# Nanobody variants against a Gemella DUF2922 protein

The target was a DUF2922 domain-containing protein from Gemella.

Target sequence: MEKKLNIYFTTDNKKTYHITLSFPKDDLSKSTVEAVAKKIVDTKVLNNDKHTLTGFKKATYTTREVSELQ

Starting nanobody, numbered sequentially along the chain: EVQLVESGGGLVQPGGSLRLSCAASGFSLSKYFAIHWVRRAPGKGEELVARISVKYGTTYYADSVKGRFTISADISKNTAYLQMNSLRVEDTAVYYCARSLDLGELGGLHLGIDHWGQGTLVTVSS

Computed backbone of the complex, before any changes:
Amino acid sequence: MEKKLNIYFTTDNKKTYHITLSFPKDDLSKSTVEAVAKKIVDTKVLNNDKHTLTGFKKATYTTREVSELQ
Amino acid sequence: EVQLVESGGGLVQPGGSLRLSCAASGFSLSKYFAIHWVRRAPGKGEELVARISVKYGTTYYADSVKGRFTISADISKNTAYLQMNSLRVEDTAVYYCARSLDLGELGGLHLGIDHWGQGTLVTVSS
Repeated sequence: MEKKLNIYFTTDNKKTYHITLSFPKDDLSKSTVEAVAKKIVDTKVLNNDKHTLTGFKKATYTTREVSELQ
Repeated sequence: EVQLVESGGGLVQPGGSLRLSCAASGFSLSKYFAIHWVRRAPGKGEELVARISVKYGTTYYADSVKGRFTISADISKNTAYLQMNSLRVEDTAVYYCARSLDLGELGGLHLGIDHWGQGTLVTVSS
């Protein structure tokens, strides 16, 4: 079973930017992810020539499951 | 553009050594990023082998490689390395360099991997 964490940000050009993370820690709450996202915004660690992140928008898990028929 | 380019894989006999390199571009290894080595053996899932955070001065190793593998980084070359000694047949895998955010002060929270290299094949065979 494959699980990914998606974190969506607002940007200075009024678009949505997201990152998708493999092997996320289990049981992350919205409040925990939001706190990390705020630190990402404050430290500018993900800013580049194309955008400046301005805030947290939302976070989602995406899961993929493959079951072999028996 | 974030890129991770692995090199140094090859064929080696059991007991031998290899050093893998991961040249990073588009970000600095000295900032809020950790570098992982992840391997995928044929017919098996991914195994997180080693991790280094230069900013926080920490390393981590899977139990399967402790004492045999050493992860390091050269900031002037923006390159991470995996020194693999005492190689065994079960170390045969494609080895990927991978990046994660490491914000330290949030309890070392590991959100997952956001960029992967292309992989380099290591074959350990007599």

All structures, and every judgment of whether a change helped or hurt binding, were computed rather than measured.

## CDR3 along the target's strand and hydrophobic surface

The first variant made two replacements in the binder's CDR3, L106E and I113H. L106 had rested against target V36 in a helix, while I113 shared a backbone hydrogen bond with target S22 in a strand. Predicted affinity increased, and this variant became the template for further changes. H113 kept the backbone bond and added packing against target F23, whereas E106 found no lasting partner. The meeting of the two rings may explain the gain, although neither replacement was tested alone.

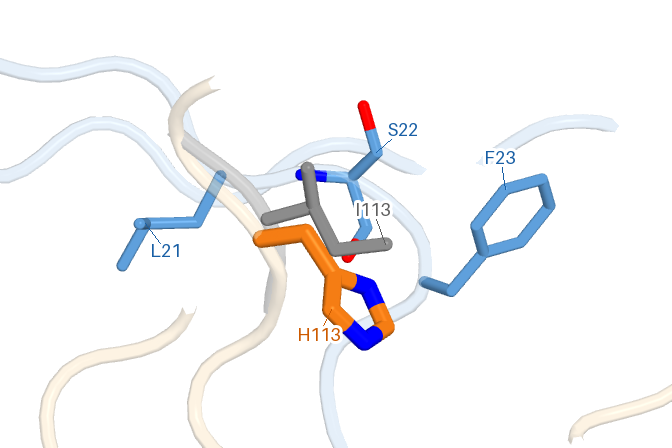
Binder I113H beside target L21, S22 and F23, with the old side chain in gray, the new one in orange and target residues in blue. Each close-up shows one of several predicted models, with close polar atoms joined by dashes; the discussion ignores those that don't recur across predictions.

Next came L101R with L111F. Both leucines lay on hydrophobic surface, L101 against target I40, V45 and L46, and L111 against target L5, L21, L28 and V36. The calculation strongly disfavored the pair, and the template was kept. No reliable bound arrangement emerged. Placing a charged arginine among nonpolar side chains was probably costly, and the bulkier phenylalanine may have added to the problem.

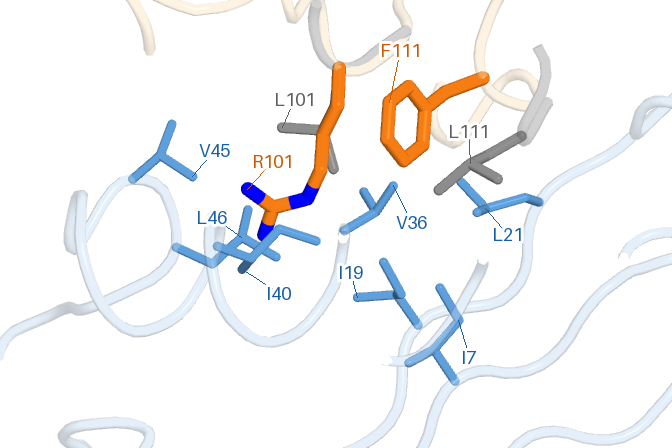
Binder L101R and L111F, overlaid on the template's pose, among target I7, I19, L21, V36, I40, V45 and L46.

Another variant combined L101V with Y32F in CDR1, where the tyrosine had touched target T43 and V45, next to the patch covered by L101. It was expected to be a weaker binder and was set aside. Its placement on the target was uncertain. Both replacements preserved hydrophobic character but removed atoms, so either valine's shorter reach or the missing tyrosine hydroxyl could have mattered.

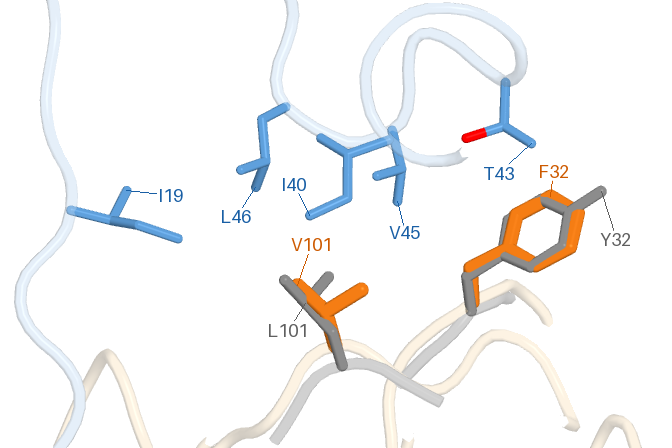
Binder L101V and Y32F with target I19, I40, T43, V45 and L46.

G112H and H113N altered the stretch of CDR3 running beside the target's strand. G112 had only grazed target L21 through P24, while H113 bonded to the S22 backbone and leaned on F23. The result was a large predicted loss, and neither replacement was retained. The complex could not be modelled with confidence. Glycine fits tight spaces and allows unusual backbone angles, so a histidine there may have disturbed the neighboring backbone bond; asparagine also lacked the ring that had met F23.

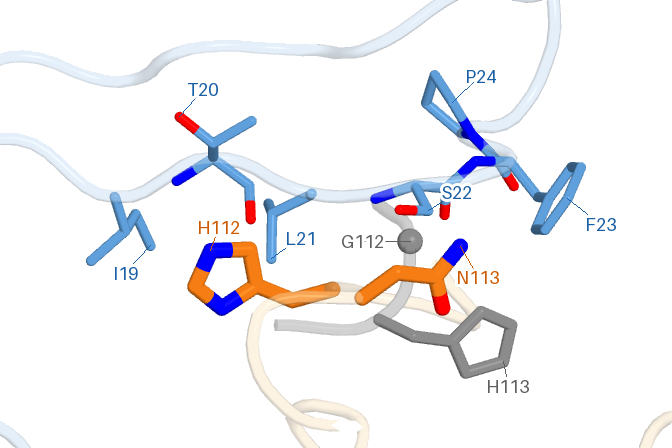
Binder G112H and H113N, superimposed on the template's pose, alongside target I19 through P24.

R99Y changed a single residue at the base of CDR3, where the arginine made only glancing contact with target L46. Predicted affinity fell sharply, so R99 stayed. The variant had no dependable binding geometry, and so faint an original contact did not explain the size of the loss. Arginine may have supported the shape of the binder's own loop.

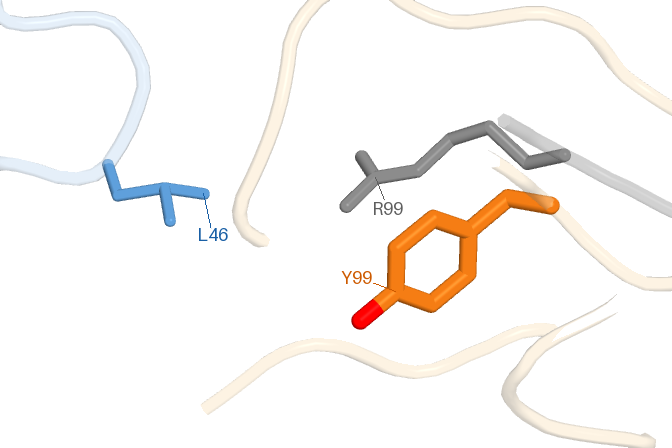
Binder R99Y near target L46.

L109V was then paired with D114Q. In the template, L109 had no persistent contact with the target, and D114 lay against target L21. This variant was disfavored by the calculation and was dropped. V109 likewise lacked a steady partner and Q114 still met L21, so the contacts offered no explanation. A change in loop preferences or the removal of a negative charge might have been responsible.

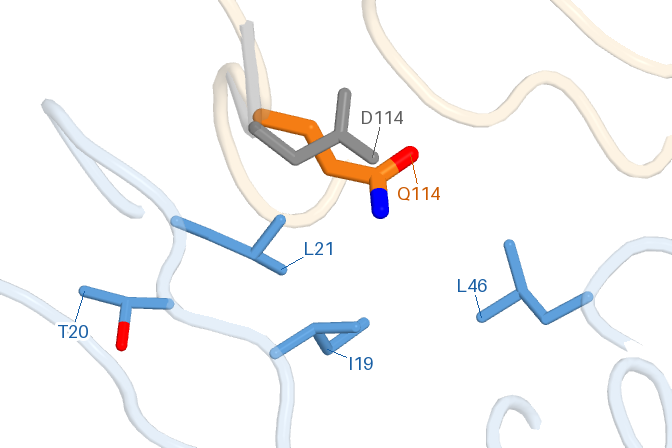
Binder D114Q with target I19, T20, L21 and L46.

L111V and G112R changed adjacent residues: the leucine that reached target L5, L21, L28 and V36, and the glycine that skimmed target L21 through P24. The variant was expected to be a much weaker binder, leaving the template unchanged. No convincing docked structure was obtained. Valine may have been too short for the hydrophobic pocket, and arginine too large for the glycine's place, but their effects could not be separated.

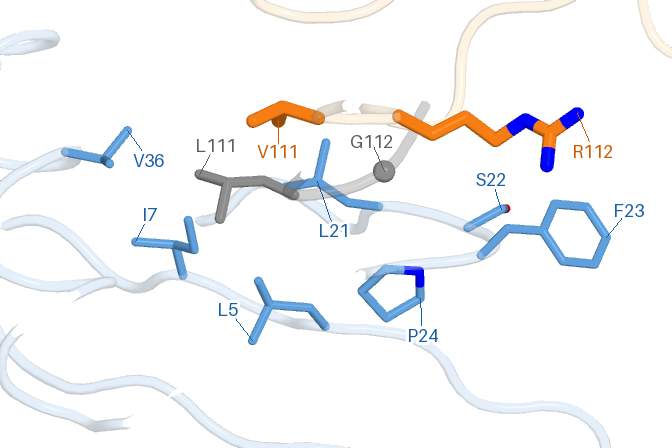
Binder L111V and G112R, laid onto the template's pose, with target L5, I7, L21 through P24 and V36.

H113T, made alone, replaced the histidine that bonded to target S22 and packed against F23. Predicted affinity decreased, and the replacement was not adopted. The new contacts could not be assigned reliably. Since threonine can offer the same backbone bond, the side chain evidently mattered, perhaps through the lost ring contact or through branching close to the main chain.

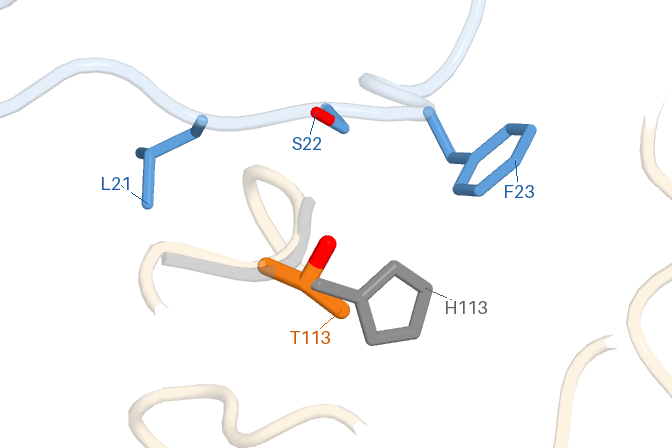
Binder H113T next to target L21, S22 and F23.

## The contacts around target K39 and K25

E105G was combined with L111F. The binder's E105 had formed a salt bridge with K39 on the target helix, and L111 occupied the pocket lined by target L5, L21, L28 and V36. A predicted loss followed, and the template stood. With the binding mode unresolved, the cause remained open. Glycine could not make the salt bridge and may have loosened the loop, while phenylalanine may have fitted the pocket less well.

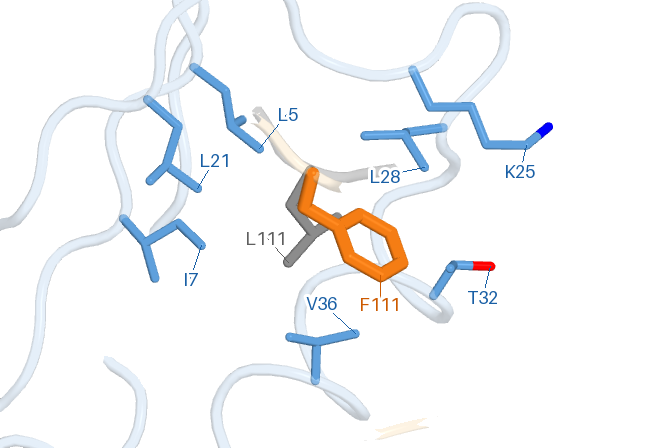
Binder L111F amid target L5, I7, L21, K25, L28, T32 and V36.

E105G appeared again, this time with H110Y. Besides the glutamate's bridge to target K39, this involved a histidine that lay against target K25 and hydrogen-bonded to it, backbone to backbone. The calculation disfavored the combination, which was not carried forward. G105 had no stable contact, and Y110 merely brushed target F23 and K25, without the backbone bond. Losing polar anchors on both the helix and the loop plausibly accounted for the result. Even a bond between backbones can depend on the side chains that position them.

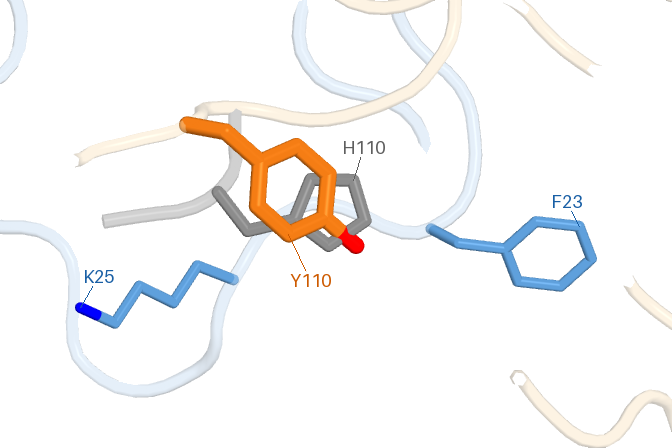
Binder H110Y with target F23 and K25.

## The hydrophobic surface around target V45 and V36

L101F and H113S were introduced together. L101 had covered target I40, V45 and L46, and H113 had engaged target S22 and F23. The variant was expected to be a stronger binder and became the new template, with E106 still in place. F101 preserved the leucine's contacts and extended to I19 and L21 on the target strand. S113 held the backbone bond to S22 but gave up the packing on F23. The broader hydrophobic reach of phenylalanine was a plausible source of the gain, though the paired change left the credit unassigned.

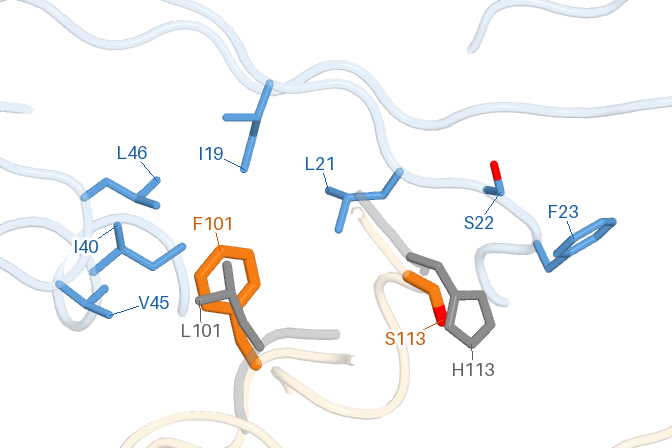
Binder L101F and H113S with target I19, L21, S22, F23, I40, V45 and L46.

On this template, F33D in CDR1 was tried with L111G. F33 had rested on target V45, and L111 now packed against target L5 and V36. Predicted affinity dropped steeply, and both replacements were discarded. The nanobody had no well-defined position on the target. Aspartate would have brought a charge up to a nonpolar valine, and glycine would have left the pocket empty; either could have undermined the interface.

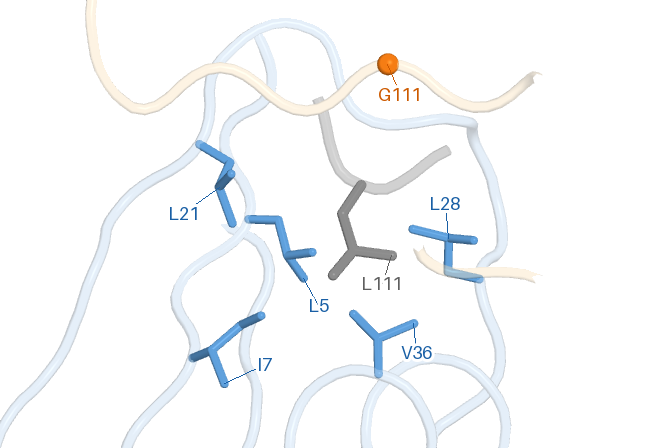
Binder L111G, overlaid on the template's pose, with target L5, I7, L21, L28 and V36.

L111F was then made by itself, exchanging the leucine at target L5 and V36 for an aromatic residue. It produced a predicted loss, so leucine remained. F111 still touched L5 and V36 and also reached target L28, T32 and V33. Wider contact therefore did not guarantee a better fit. The pocket seemed to suit the branched shape of leucine better than a rigid, flat ring, consistent with both earlier variants containing L111F.

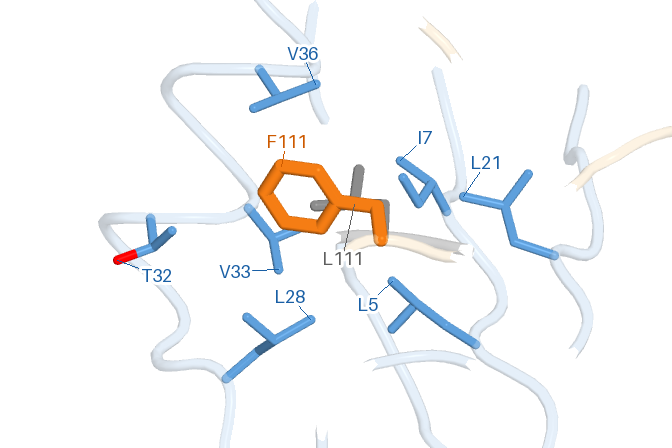
Binder L111F surrounded by target L5, I7, L21, L28, T32, V33 and V36.

Y32H and F101K replaced two aromatic residues. Y32 had contacted target T43 and V45, while F101 spanned target I19, L21, I40, V45 and L46. This pair was heavily disfavored by the calculation and went no further. No trustworthy model of the complex resulted. As with the earlier arginine, a positive charge at binder position 101 probably suited the nonpolar patch poorly, although the smaller, more polar H32 may also have contributed.

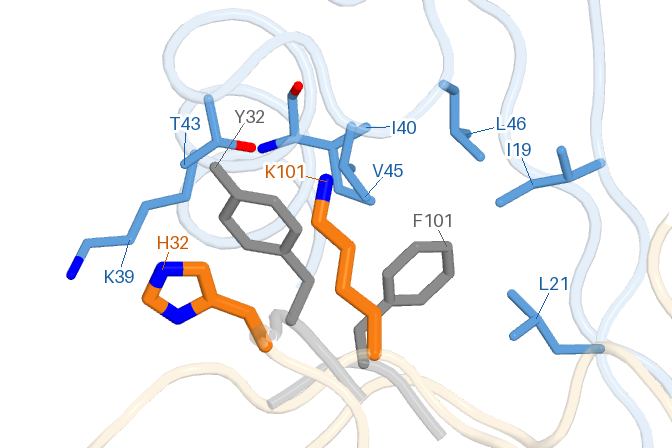
Binder F101K and Y32H, superimposed on the template's pose, with target I19, L21, K39, I40, T43, V45 and L46.

## The polar contacts at target S22 and K39

S113R replaced a serine whose contact was the backbone bond to target S22. The outcome was a predicted gain, and R113 entered the template. Arginine kept that bond, added another hydrogen bond to S22 and restored packing against target F23. Elsewhere, binder W116 gained a hydrogen bond to S22 and binder E105 regained its salt bridge with target K39, while binder L103 lost contact with target I40. Arginine's long aliphatic stem and polar tip appeared well matched to a site offering both a ring and hydrogen-bond partners, though the wider adjustments may have helped too.

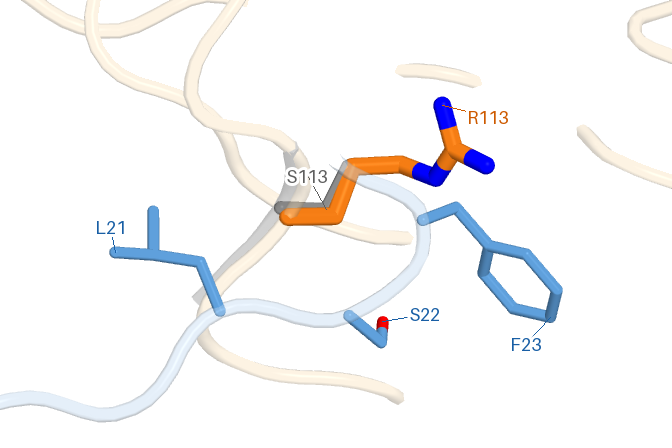
Binder S113R beside target L21, S22 and F23.

R99K was paired with E105A. R99 had lightly touched target L46, and E105 both packed against target K39 and paired with its charge. The variant was expected to bind far more weakly and was not kept. Neither K99 nor A105 maintained contact with the target. The missing salt bridge was a likely contributor, but lysine, despite preserving the charge, may also have failed to fill a structural role of R99.

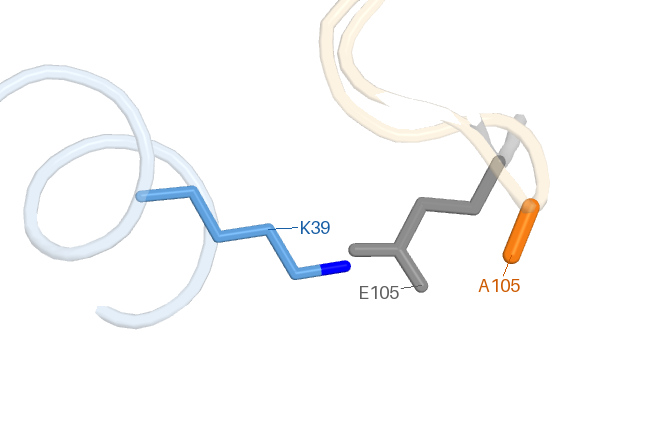
Binder E105A opposite target K39.

## The interface as a whole

The best design carried L101F, L106E and I113R, and its predicted binding was far stronger than that of the starting nanobody. Its interface was modelled with confidence.

Final sequence: EVQLVESGGGLVQPGGSLRLSCAASGFSLSKYFAIHWVRRAPGKGEELVARISVKYGTTYYADSVKGRFTISADISKNTAYLQMNSLRVEDTAVYYCARSFDLGEEGGLHLGRDHWGQGTLVTVSS

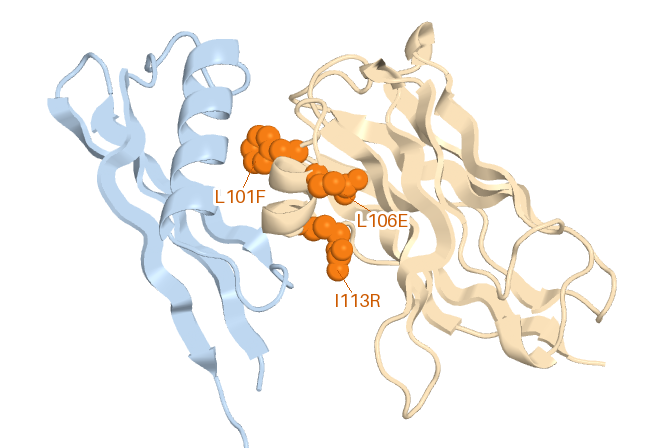
The final complex, with the target in pale blue, the binder in pale orange and the side chains that differ from the start as orange spheres.

The predictions favored a binder that covered the target's hydrophobic surface with side chains of particular shapes. Binder position 101 did best with phenylalanine, reaching from target I19 and L21 to I40, V45 and L46. Position 111 did best with leucine, which finally sat against target L5, I7, L21 and V36. The CDR1 aromatics Y32 and F33 completed the cover over target V45, though neither was varied alone.

Around that core, the calculations favored backbone bonds from binder H110 to target K25 and from binder position 113 to target S22. Arginine was the preferred side chain at 113, joining framework residues E46 and W116 against target F23. The best design also kept an acidic E105 facing target K39, D114 against target L21, and both R99 and G112, which may have mattered more for loop shape than for contact.

The predictions argued against charged or shorter residues at binder position 101, aromatic or smaller residues at 111, bulk at 112, threonine at 113, and replacing R99 or E105. Of these warnings, only those against R99Y, L111F and H113T rested on single replacements; the rest were inferred from pairs.